Side-chain substitutions in a nanobody against a Shewanella STAS/SEC14 domain-containing protein

Target sequence: MIRLKPGFDHDTIALEASGMIEADDYSRVLIPALEQALKDHASVRIWYEIADGCRGVSLLSLWQDVLLGLFHLDDFRRIAILTNRPAFRRMGELIGLFMPCPVCVFSLDEVQIAKIWLCQSR

Starting nanobody (VHH): EVQLVESGGGLVQPGGSLTLSCAASGFTVSSVINAWYRQAPGKKRELVAFILGGGRTRYMDSVKGRFTISRDNAKNSVYLQMNSLRAEDTAVYYCAALDIEDLTLSWGQGTLVTVSS

Predicted complex (target, then binder):
Amino acid sequence: MIRLKPGFDHDTIALEASGMIEADDYSRVLIPALEQALKDHASVRIWYEIADGCRGVSLLSLWQDVLLGLFHLDDFRRIAILTNRPAFRRMGELIGLFMPCPVCVFSLDEVQIAKIWLCQSR
Amino acid sequence: EVQLVESGGGLVQPGGSLTLSCAASGFTVSSVINAWYRQAPGKKRELVAFILGGGRTRYMDSVKGRFTISRDNAKNSVYLQMNSLRAEDTAVYYCAALDIEDLTLSWGQGTLVTVSS
Repeated sequence: MIRLKPGFDHDTIALEASGMIEADDYSRVLIPALEQALKDHASVRIWYEIADGCRGVSLLSLWQDVLLGLFHLDDFRRIAILTNRPAFRRMGELIGLFMPCPVCVFSLDEVQIAKIWLCQSR
Repeated sequence: EVQLVESGGGLVQPGGSLTLSCAASGFTVSSVINAWYRQAPGKKRELVAFILGGGRTRYMDSVKGRFTISRDNAKNSVYLQMNSLRAEDTAVYYCAALDIEDLTLSWGQGTLVTVSS
């Protein structure tokens, strides 16, 4: 399941992923939110919080098939990934090498630092 | 052992063209994400272009329309065709390969491109 999180600025798409993640979760939640935000903003910030025990679509598949497949590299201004899982941390670090925008991975107990980082200009 | 060996760098005039090659061994280029990076003197290494396992390509804005990344599976090689070269394209160009199965990023040694009259 993917859920939009409240409490972020209007140019930010904040998501919490938990339980089993299916392709329908992205098409129903993430893609419409990105499309709407990009109508109002030249680029968007992303907060992707991955709960422990989350299963399903990998972070690399999300990046390749959704972000790169349906959007442009310049659509993204900053991407924060929050996870305690070492494999997702490594995936997020690798994605950052292929993105023109800053991508940073945080532990789930680093929410406050991650929010400050995500709100930085440029 | 995984190896990436770049070649084709050299001196070229502004507006000129150059083809970089990256010969791969120890893995199959069609099974990984391949990329070109560059590093100008005093600057950090920056992404230029990449090609996904399925063949889809992506380019940074500074090179879009001028550079083309491609892959030749028979030669196990990746190429960067550089056209309409400018002085700001002067850099050491690095081939990179990301194996998405084991999350390993491999780098070549680099090849120097100088754009000068």

The site on this STAS/SEC14 protein was largely helical and hydrophobic. In the starting design, binder I33, L47, F50 and L52 covered a patch around target W63, L68 and F98, with binder R58 reaching target L73. CDR3 laid aliphatic side chains against target L60, R90, M91, L94 and F98. Numbering is sequential along each chain, with no antibody scheme applied. Every structure and binding outcome here was computed, and nothing was measured.

Trial 1 introduced F50→Y, R56→P and R58→K into the binder's CDR2, and predicted binding was stronger. Y50 lost target W63 but kept L68 and F98, adding a hydrogen bond to the F98 backbone. K58 kept arginine's bond to the target L68 backbone and added one to that of F71, while P56 gave up only glancing contacts. The added bonds may have helped, though no substitution was isolated. All three entered the baseline, the best design so far.

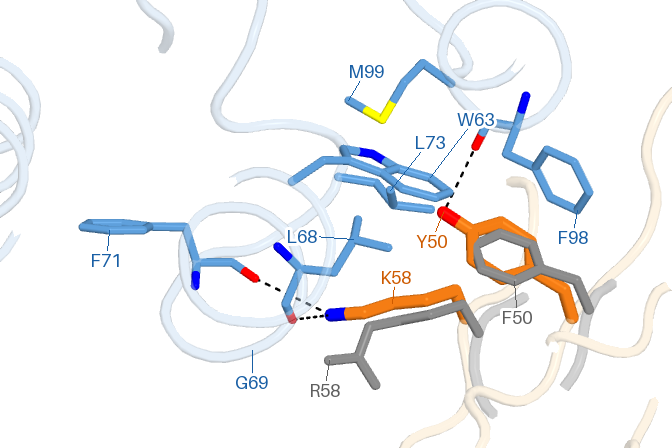
F50→Y and R58→K near target W63, L68, F71 and F98, with old side chains gray, new ones orange and target residues blue. Only one of the repeated predictions is pictured each time, with dashes for its possible hydrogen bonds; the text follows the consensus of the predictions, so the two can differ.

Trial 2, L98→M with L105→M, was strongly disfavored by the calculation. Both leucines had rested on target F98, and binder L98 also met target L94. The variant could not be placed reliably. Methionine is hydrophobic too, but its flexible, unbranched chain may have fitted this surface less snugly.

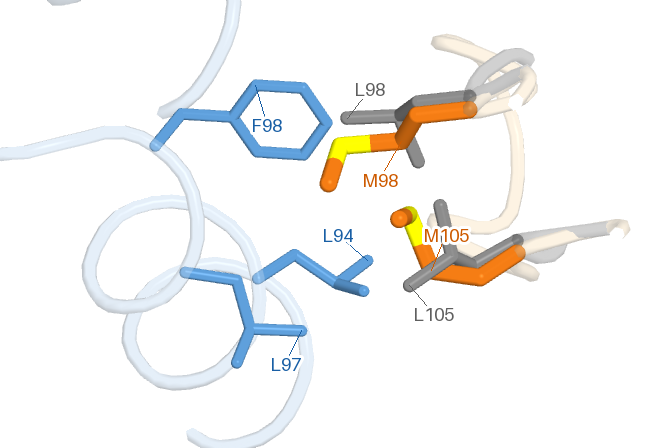
L98→M and L105→M laid onto the baseline pose, beside target L94, L97 and F98.

Trial 3 paired Y50→R with L105→I, and predicted binding was much weaker. Y50 had touched target L68 and F98, and L105 had touched the same phenylalanine. No dependable pose emerged. Putting a charge in this greasy patch was a plausible cost, although isoleucine's different branching could also have mattered.

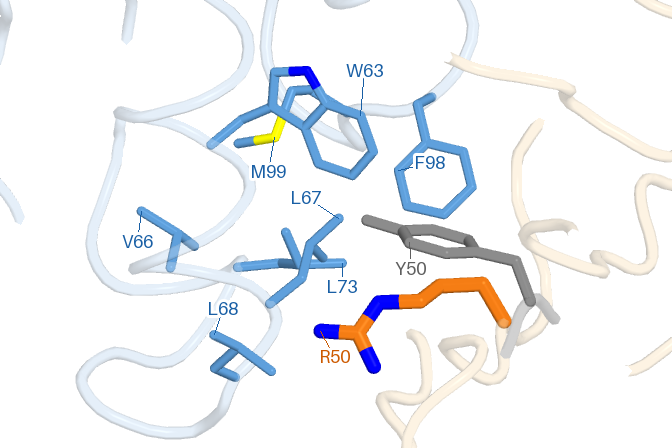
Y50→R among target W63, L68, L73 and F98.

In trial 4, Y50→F and K58→Y outperformed the baseline in silico. F50 gave up the backbone hydrogen bond but reached target W63 and L73 as well as L68 and F98. Y58 lost the bond to target F71, keeping the one to L68 and the packing against L68 and L73. Broader hydrophobic coverage apparently outweighed the lost bonds, and both substitutions were carried forward.

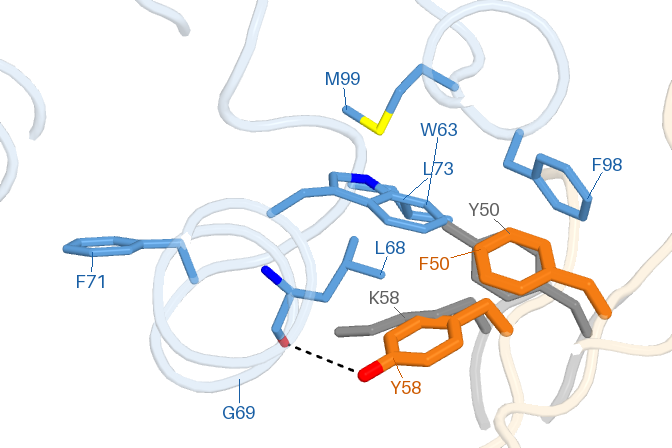
Y50→F and K58→Y with target W63, L68, F71, L73 and F98.

Trial 5 combined I100→G and L103→S, which were predicted to diminish binding sharply. I100 had covered target L60, while L103 had lain against target R90, M91 and L94 and bonded to R90 through its own backbone. The new pose was uncertain, but glycine and serine offer little nonpolar surface to replace that packing.

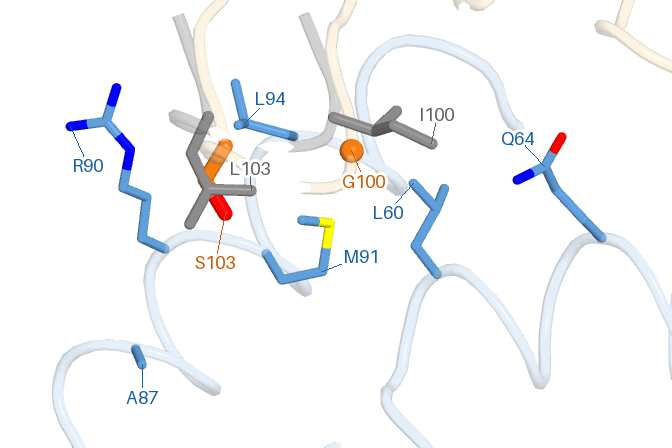
I100→G and L103→S near target L60, R90, M91 and L94.

Trial 6 made G53→Q and P56→R, and the calculation favored the pair. Neither old residue had held a steady contact. Q53 now hydrogen-bonded to target Q64, and R56 to the backbone of target G69. Longer polar side chains seemed to suit this rim, where they could find partners without displacing the hydrophobic core. This became the baseline.

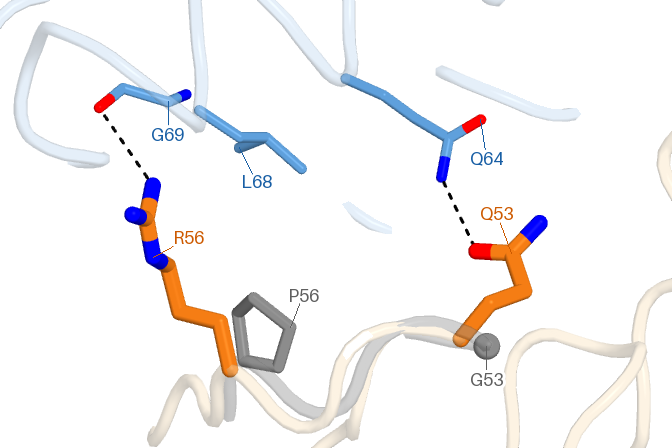
G53→Q and P56→R beside target Q64, L68 and G69.

With F50→R and L52→I, trial 7 underperformed badly in silico. F50 had contacted target W63, L68, L73 and F98, with binder L52 also on target L68. The variant had no trustworthy pose. As in trial 3, arginine in a nonpolar patch was a likely culprit, but again it did not come alone.

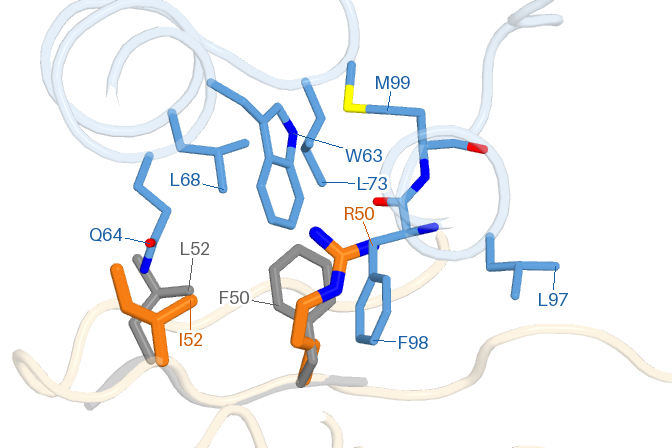
F50→R and L52→I laid onto the baseline pose, near target W63, L68, L73 and F98.

Trial 8 brought L103→E, T104→Q and L105→M, and predicted binding was weaker. E103 stayed against target R90 and M91 but lost L94 and the backbone hydrogen bond, and no salt bridge to R90 appeared. Q104 lost threonine's faint touch on that arginine, and M105 shifted from target L94 to L97 and F98. Reduced coverage of target L94 may explain the decline.

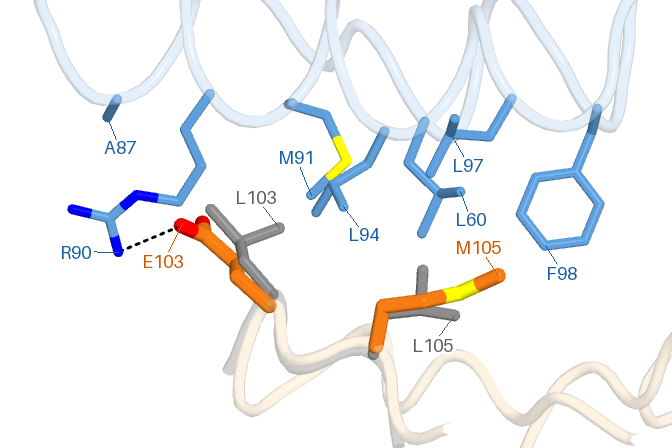
L103→E and L105→M with target R90, M91, L94, L97 and F98.

Trial 9 tested F50→Y, R56→H and T104→I, a set the calculation heavily disfavored. Y50 bonded to the target F98 backbone again but lost L68 and L73. H56 dropped the bond to target G69, and I104, like threonine, only grazed target R90. Tyrosine had been part of a gain in trial 1, so its value probably depended on the residues around it.

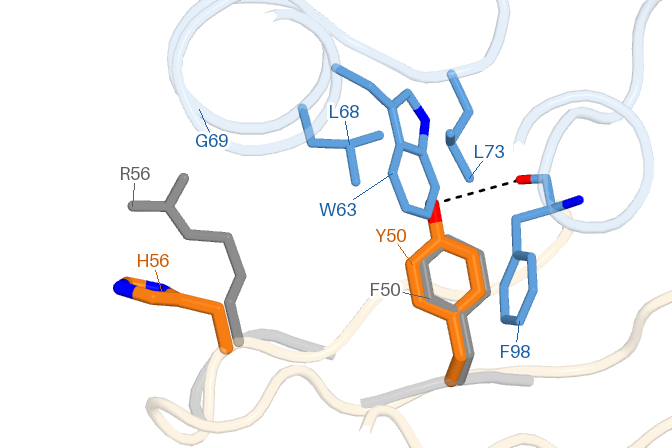
F50→Y and R56→H near target W63, L68, G69, L73 and F98.

In trial 10, F50→W, Y58→I and T104→E made predicted binding far weaker. F50 and Y58 had shared target L68 and L73, whereas T104 had hardly met the target. No reliable complex was modelled. Tryptophan may have been too bulky, and isoleucine could not supply tyrosine's hydrogen-bonding hydroxyl.

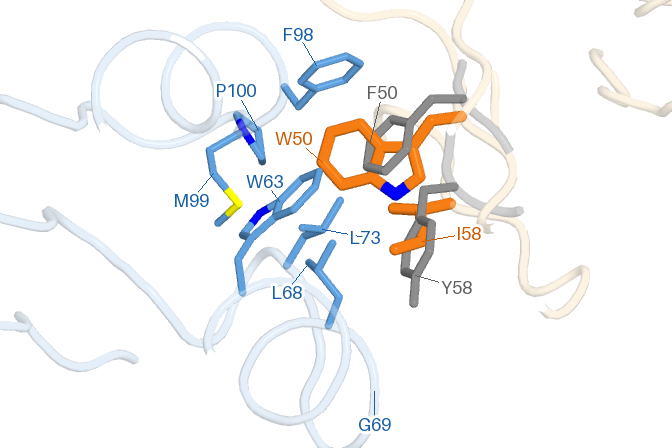
F50→W and Y58→I beside target W63, L68, L73 and F98.

Trial 11, F50→I plus L105→V, was predicted to diminish binding greatly. Of phenylalanine's target partners, I50 kept only F98, and V105 merely brushed target L94, L97 and F98 where leucine had packed against L94. Binder A35 gained contact with target F98 as binder L47 lost it. The smaller, beta-branched residues seemed to lack the necessary reach.

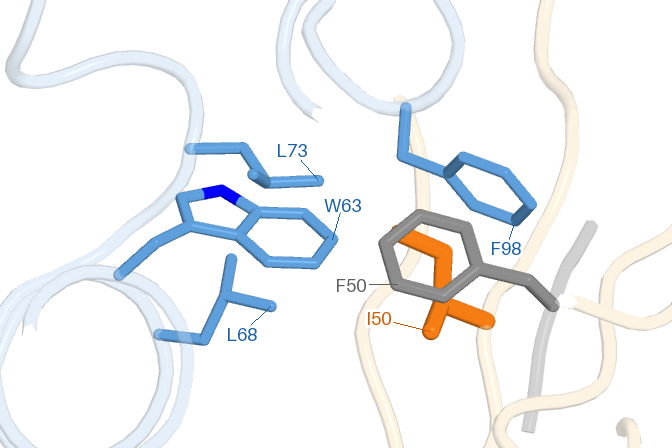
F50→I among target W63, L68, L73 and F98.

Trial 12 joined L52→G to L103→Y and underperformed by a wide margin in silico. Glycine lost the contact with target L68. Y103 retained target M91 but lost R90 and L94, along with the backbone hydrogen bond, suggesting that the ring fitted poorly. New contacts from binder A35 and L105 to target F98 did not compensate.

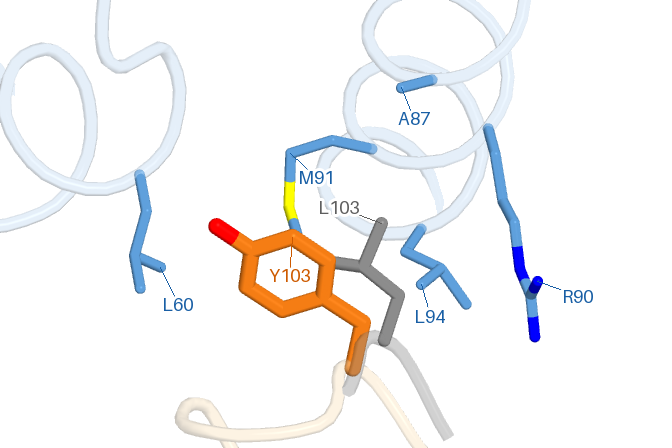
L103→Y near target R90, M91 and L94.

Trial 13 comprised Q53→R, Y58→H and D102→E, and was disfavored by the calculation. R53 kept the bond to target Q64 and also packed against it, as did binder I33 and L52. H58 preserved tyrosine's contacts, binder R56 gained a bond to the target F71 backbone, and position 102 still made no steady contact. Binder L103 did lose target L94, but overall the contacts did not clearly explain the result.

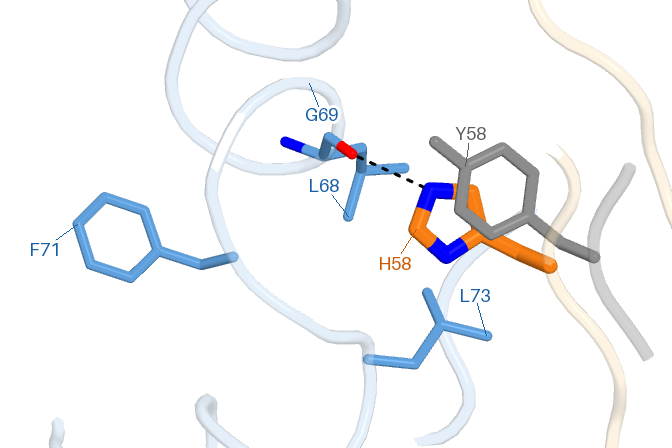
Y58→H with target L68, G69, F71 and L73.

For trial 14, the substitutions were F50→S, Y58→W and L98→W, and predicted binding was much weaker. The old residues had together spanned target W63, L68, L73, L94 and F98. With the variant's placement uncertain, one can only suspect a cavity at serine and crowding at the tryptophans.

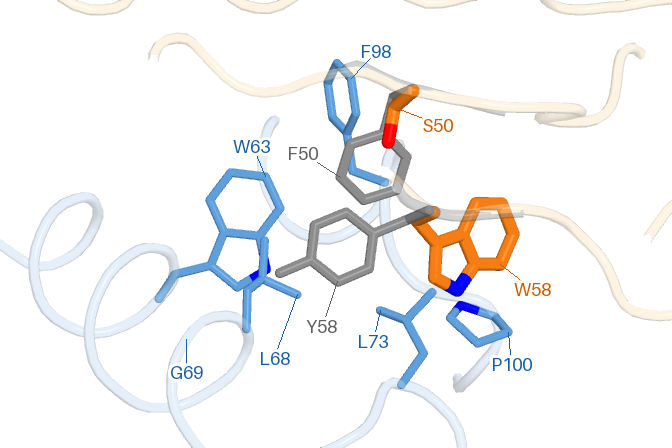
F50→S and Y58→W laid onto the baseline pose, near target W63, L68, L73 and F98.

Trial 15 swapped neighbors through L52→Q and Q53→L, which the calculation strongly disfavored. L52 had leaned on target L68, and Q53 had bonded to target Q64. No convincing pose resulted. Although composition was unchanged, the swap presumably mismatched both pairs, setting polar against nonpolar.

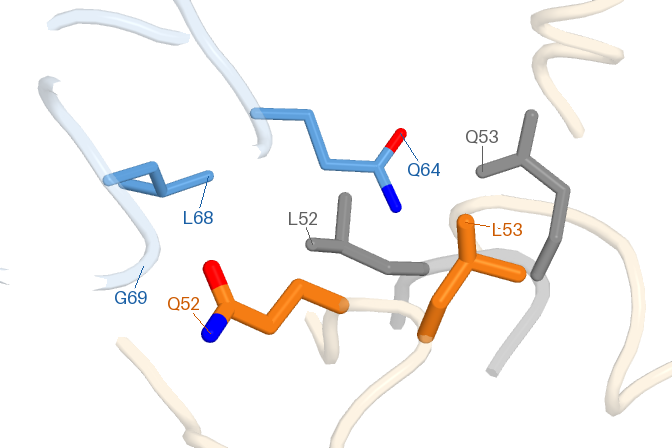
L52→Q and Q53→L beside target Q64, L68 and G69.

In trial 16, F50→K, Y58→L and I100→T were predicted to diminish binding severely. They removed both rings from target L68 and L73 and shortened the side chain that had covered target L60. New contacts could not be assigned reliably, but burying lysine and losing nonpolar surface were both plausible penalties.

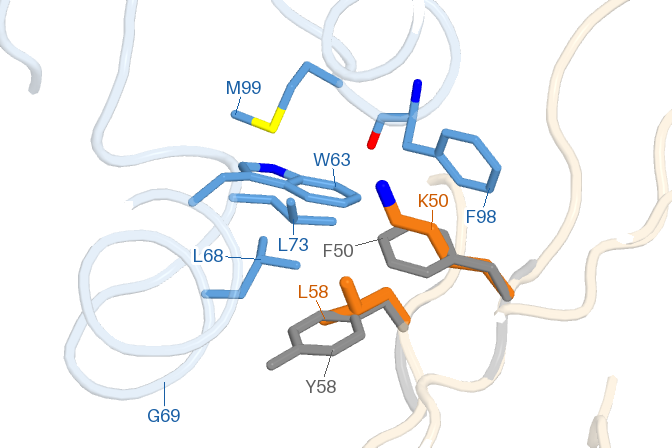
F50→K and Y58→L laid onto the baseline pose, beside target W63, L68, L73 and F98.

Trial 17 used F50→Y and I100→N, and greatly underperformed the baseline in silico. F50 had occupied the patch around target W63 and F98, and I100 had met target L60. The variant found no well-defined pose. Asparagine would be a poor partner for that leucine, though tyrosine's share of the loss remained unknown.

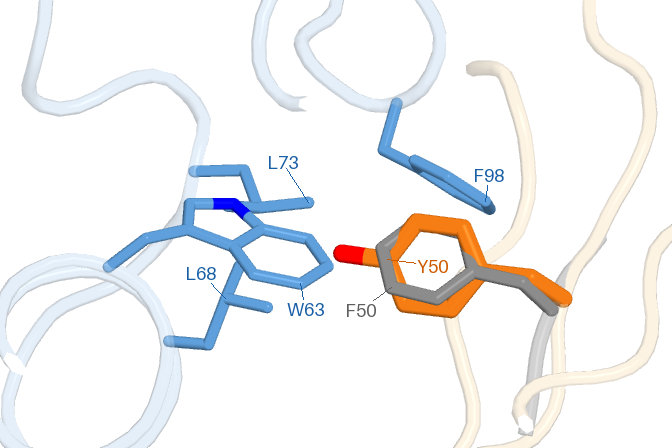
F50→Y among target W63, L68, L73 and F98.

Trial 18, R56→Y with L98→I, gave far weaker predicted binding. I98 still touched target L94 and F98. Y56 traded the bond to target G69 for packing on L68, while binder Y58 lost both its hydrogen bond and its packing there. The tyrosines may have competed for that leucine, although a subtler cost from isoleucine could not be excluded.

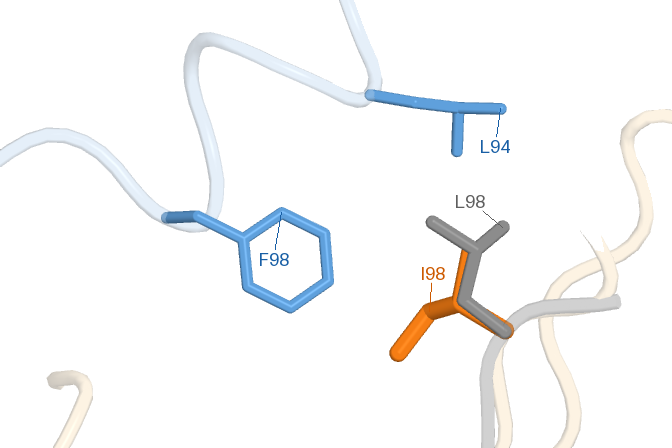
L98→I against target L94 and F98.

Trial 19 made F50→L and Y58→F, and was heavily disfavored by the calculation. Leucine replaced the ring that had spanned target W63, L68, L73 and F98, and phenylalanine lacked the hydroxyl for bonding to the target L68 backbone. The pose was too uncertain to read, but either conservative-looking change could have been costly.

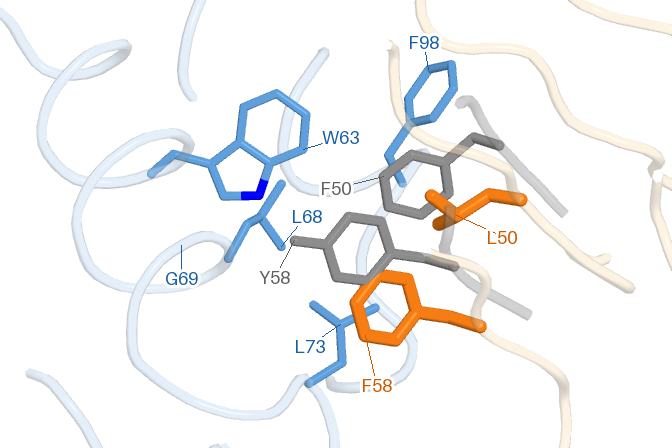
F50→L and Y58→F near target W63, L68, L73 and F98.

The best design overall came from trial 6: EVQLVESGGGLVQPGGSLTLSCAASGFTVSSVINAWYRQAPGKKRELVAFILQGGRTYYMDSVKGRFTISRDNAKNSVYLQMNSLRAEDTAVYYCAALDIEDLTLSWGQGTLVTVSS

Its predicted binding was much stronger than the start's, and its interface was modelled with confidence. Because positions 50 and 56 had returned to their starting residues, the net substitutions were just G53→Q and R58→Y.

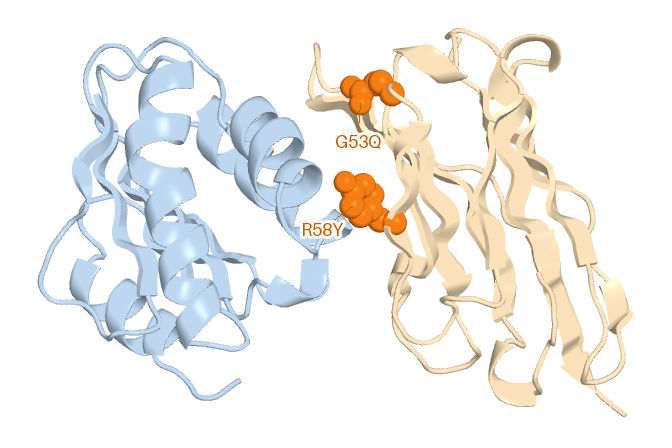
The whole final complex, with the target pale blue, the binder pale orange and the side chains from G53→Q and R58→Y as orange spheres.

For this target, the predictions favored a closely fitted hydrophobic center. Phenylalanine at binder position 50 covered target W63, L68, L73 and F98 most fully, supported by binder I33, L47 and L52. In CDR3 they favored branched aliphatic residues, with L98, L103 and L105 around target L94 and I100 on target L60. Framework Y37 bonded to the target L97 backbone and framework M60 met target P100, though neither was varied.

At the rim, the predictions favored hydrogen-bonding side chains: Q53 for target Q64, R56 for the target G69 backbone, and Y58, which combined packing with a bond to the target L68 backbone. They disfavored variants that put charge at position 50, shrank the hydrophobic residues or made them polar, or introduced bulkier rings at positions 50, 98 or 103. Since substitutions always came in groups, these preferences are firmer for the combinations than for any single residue.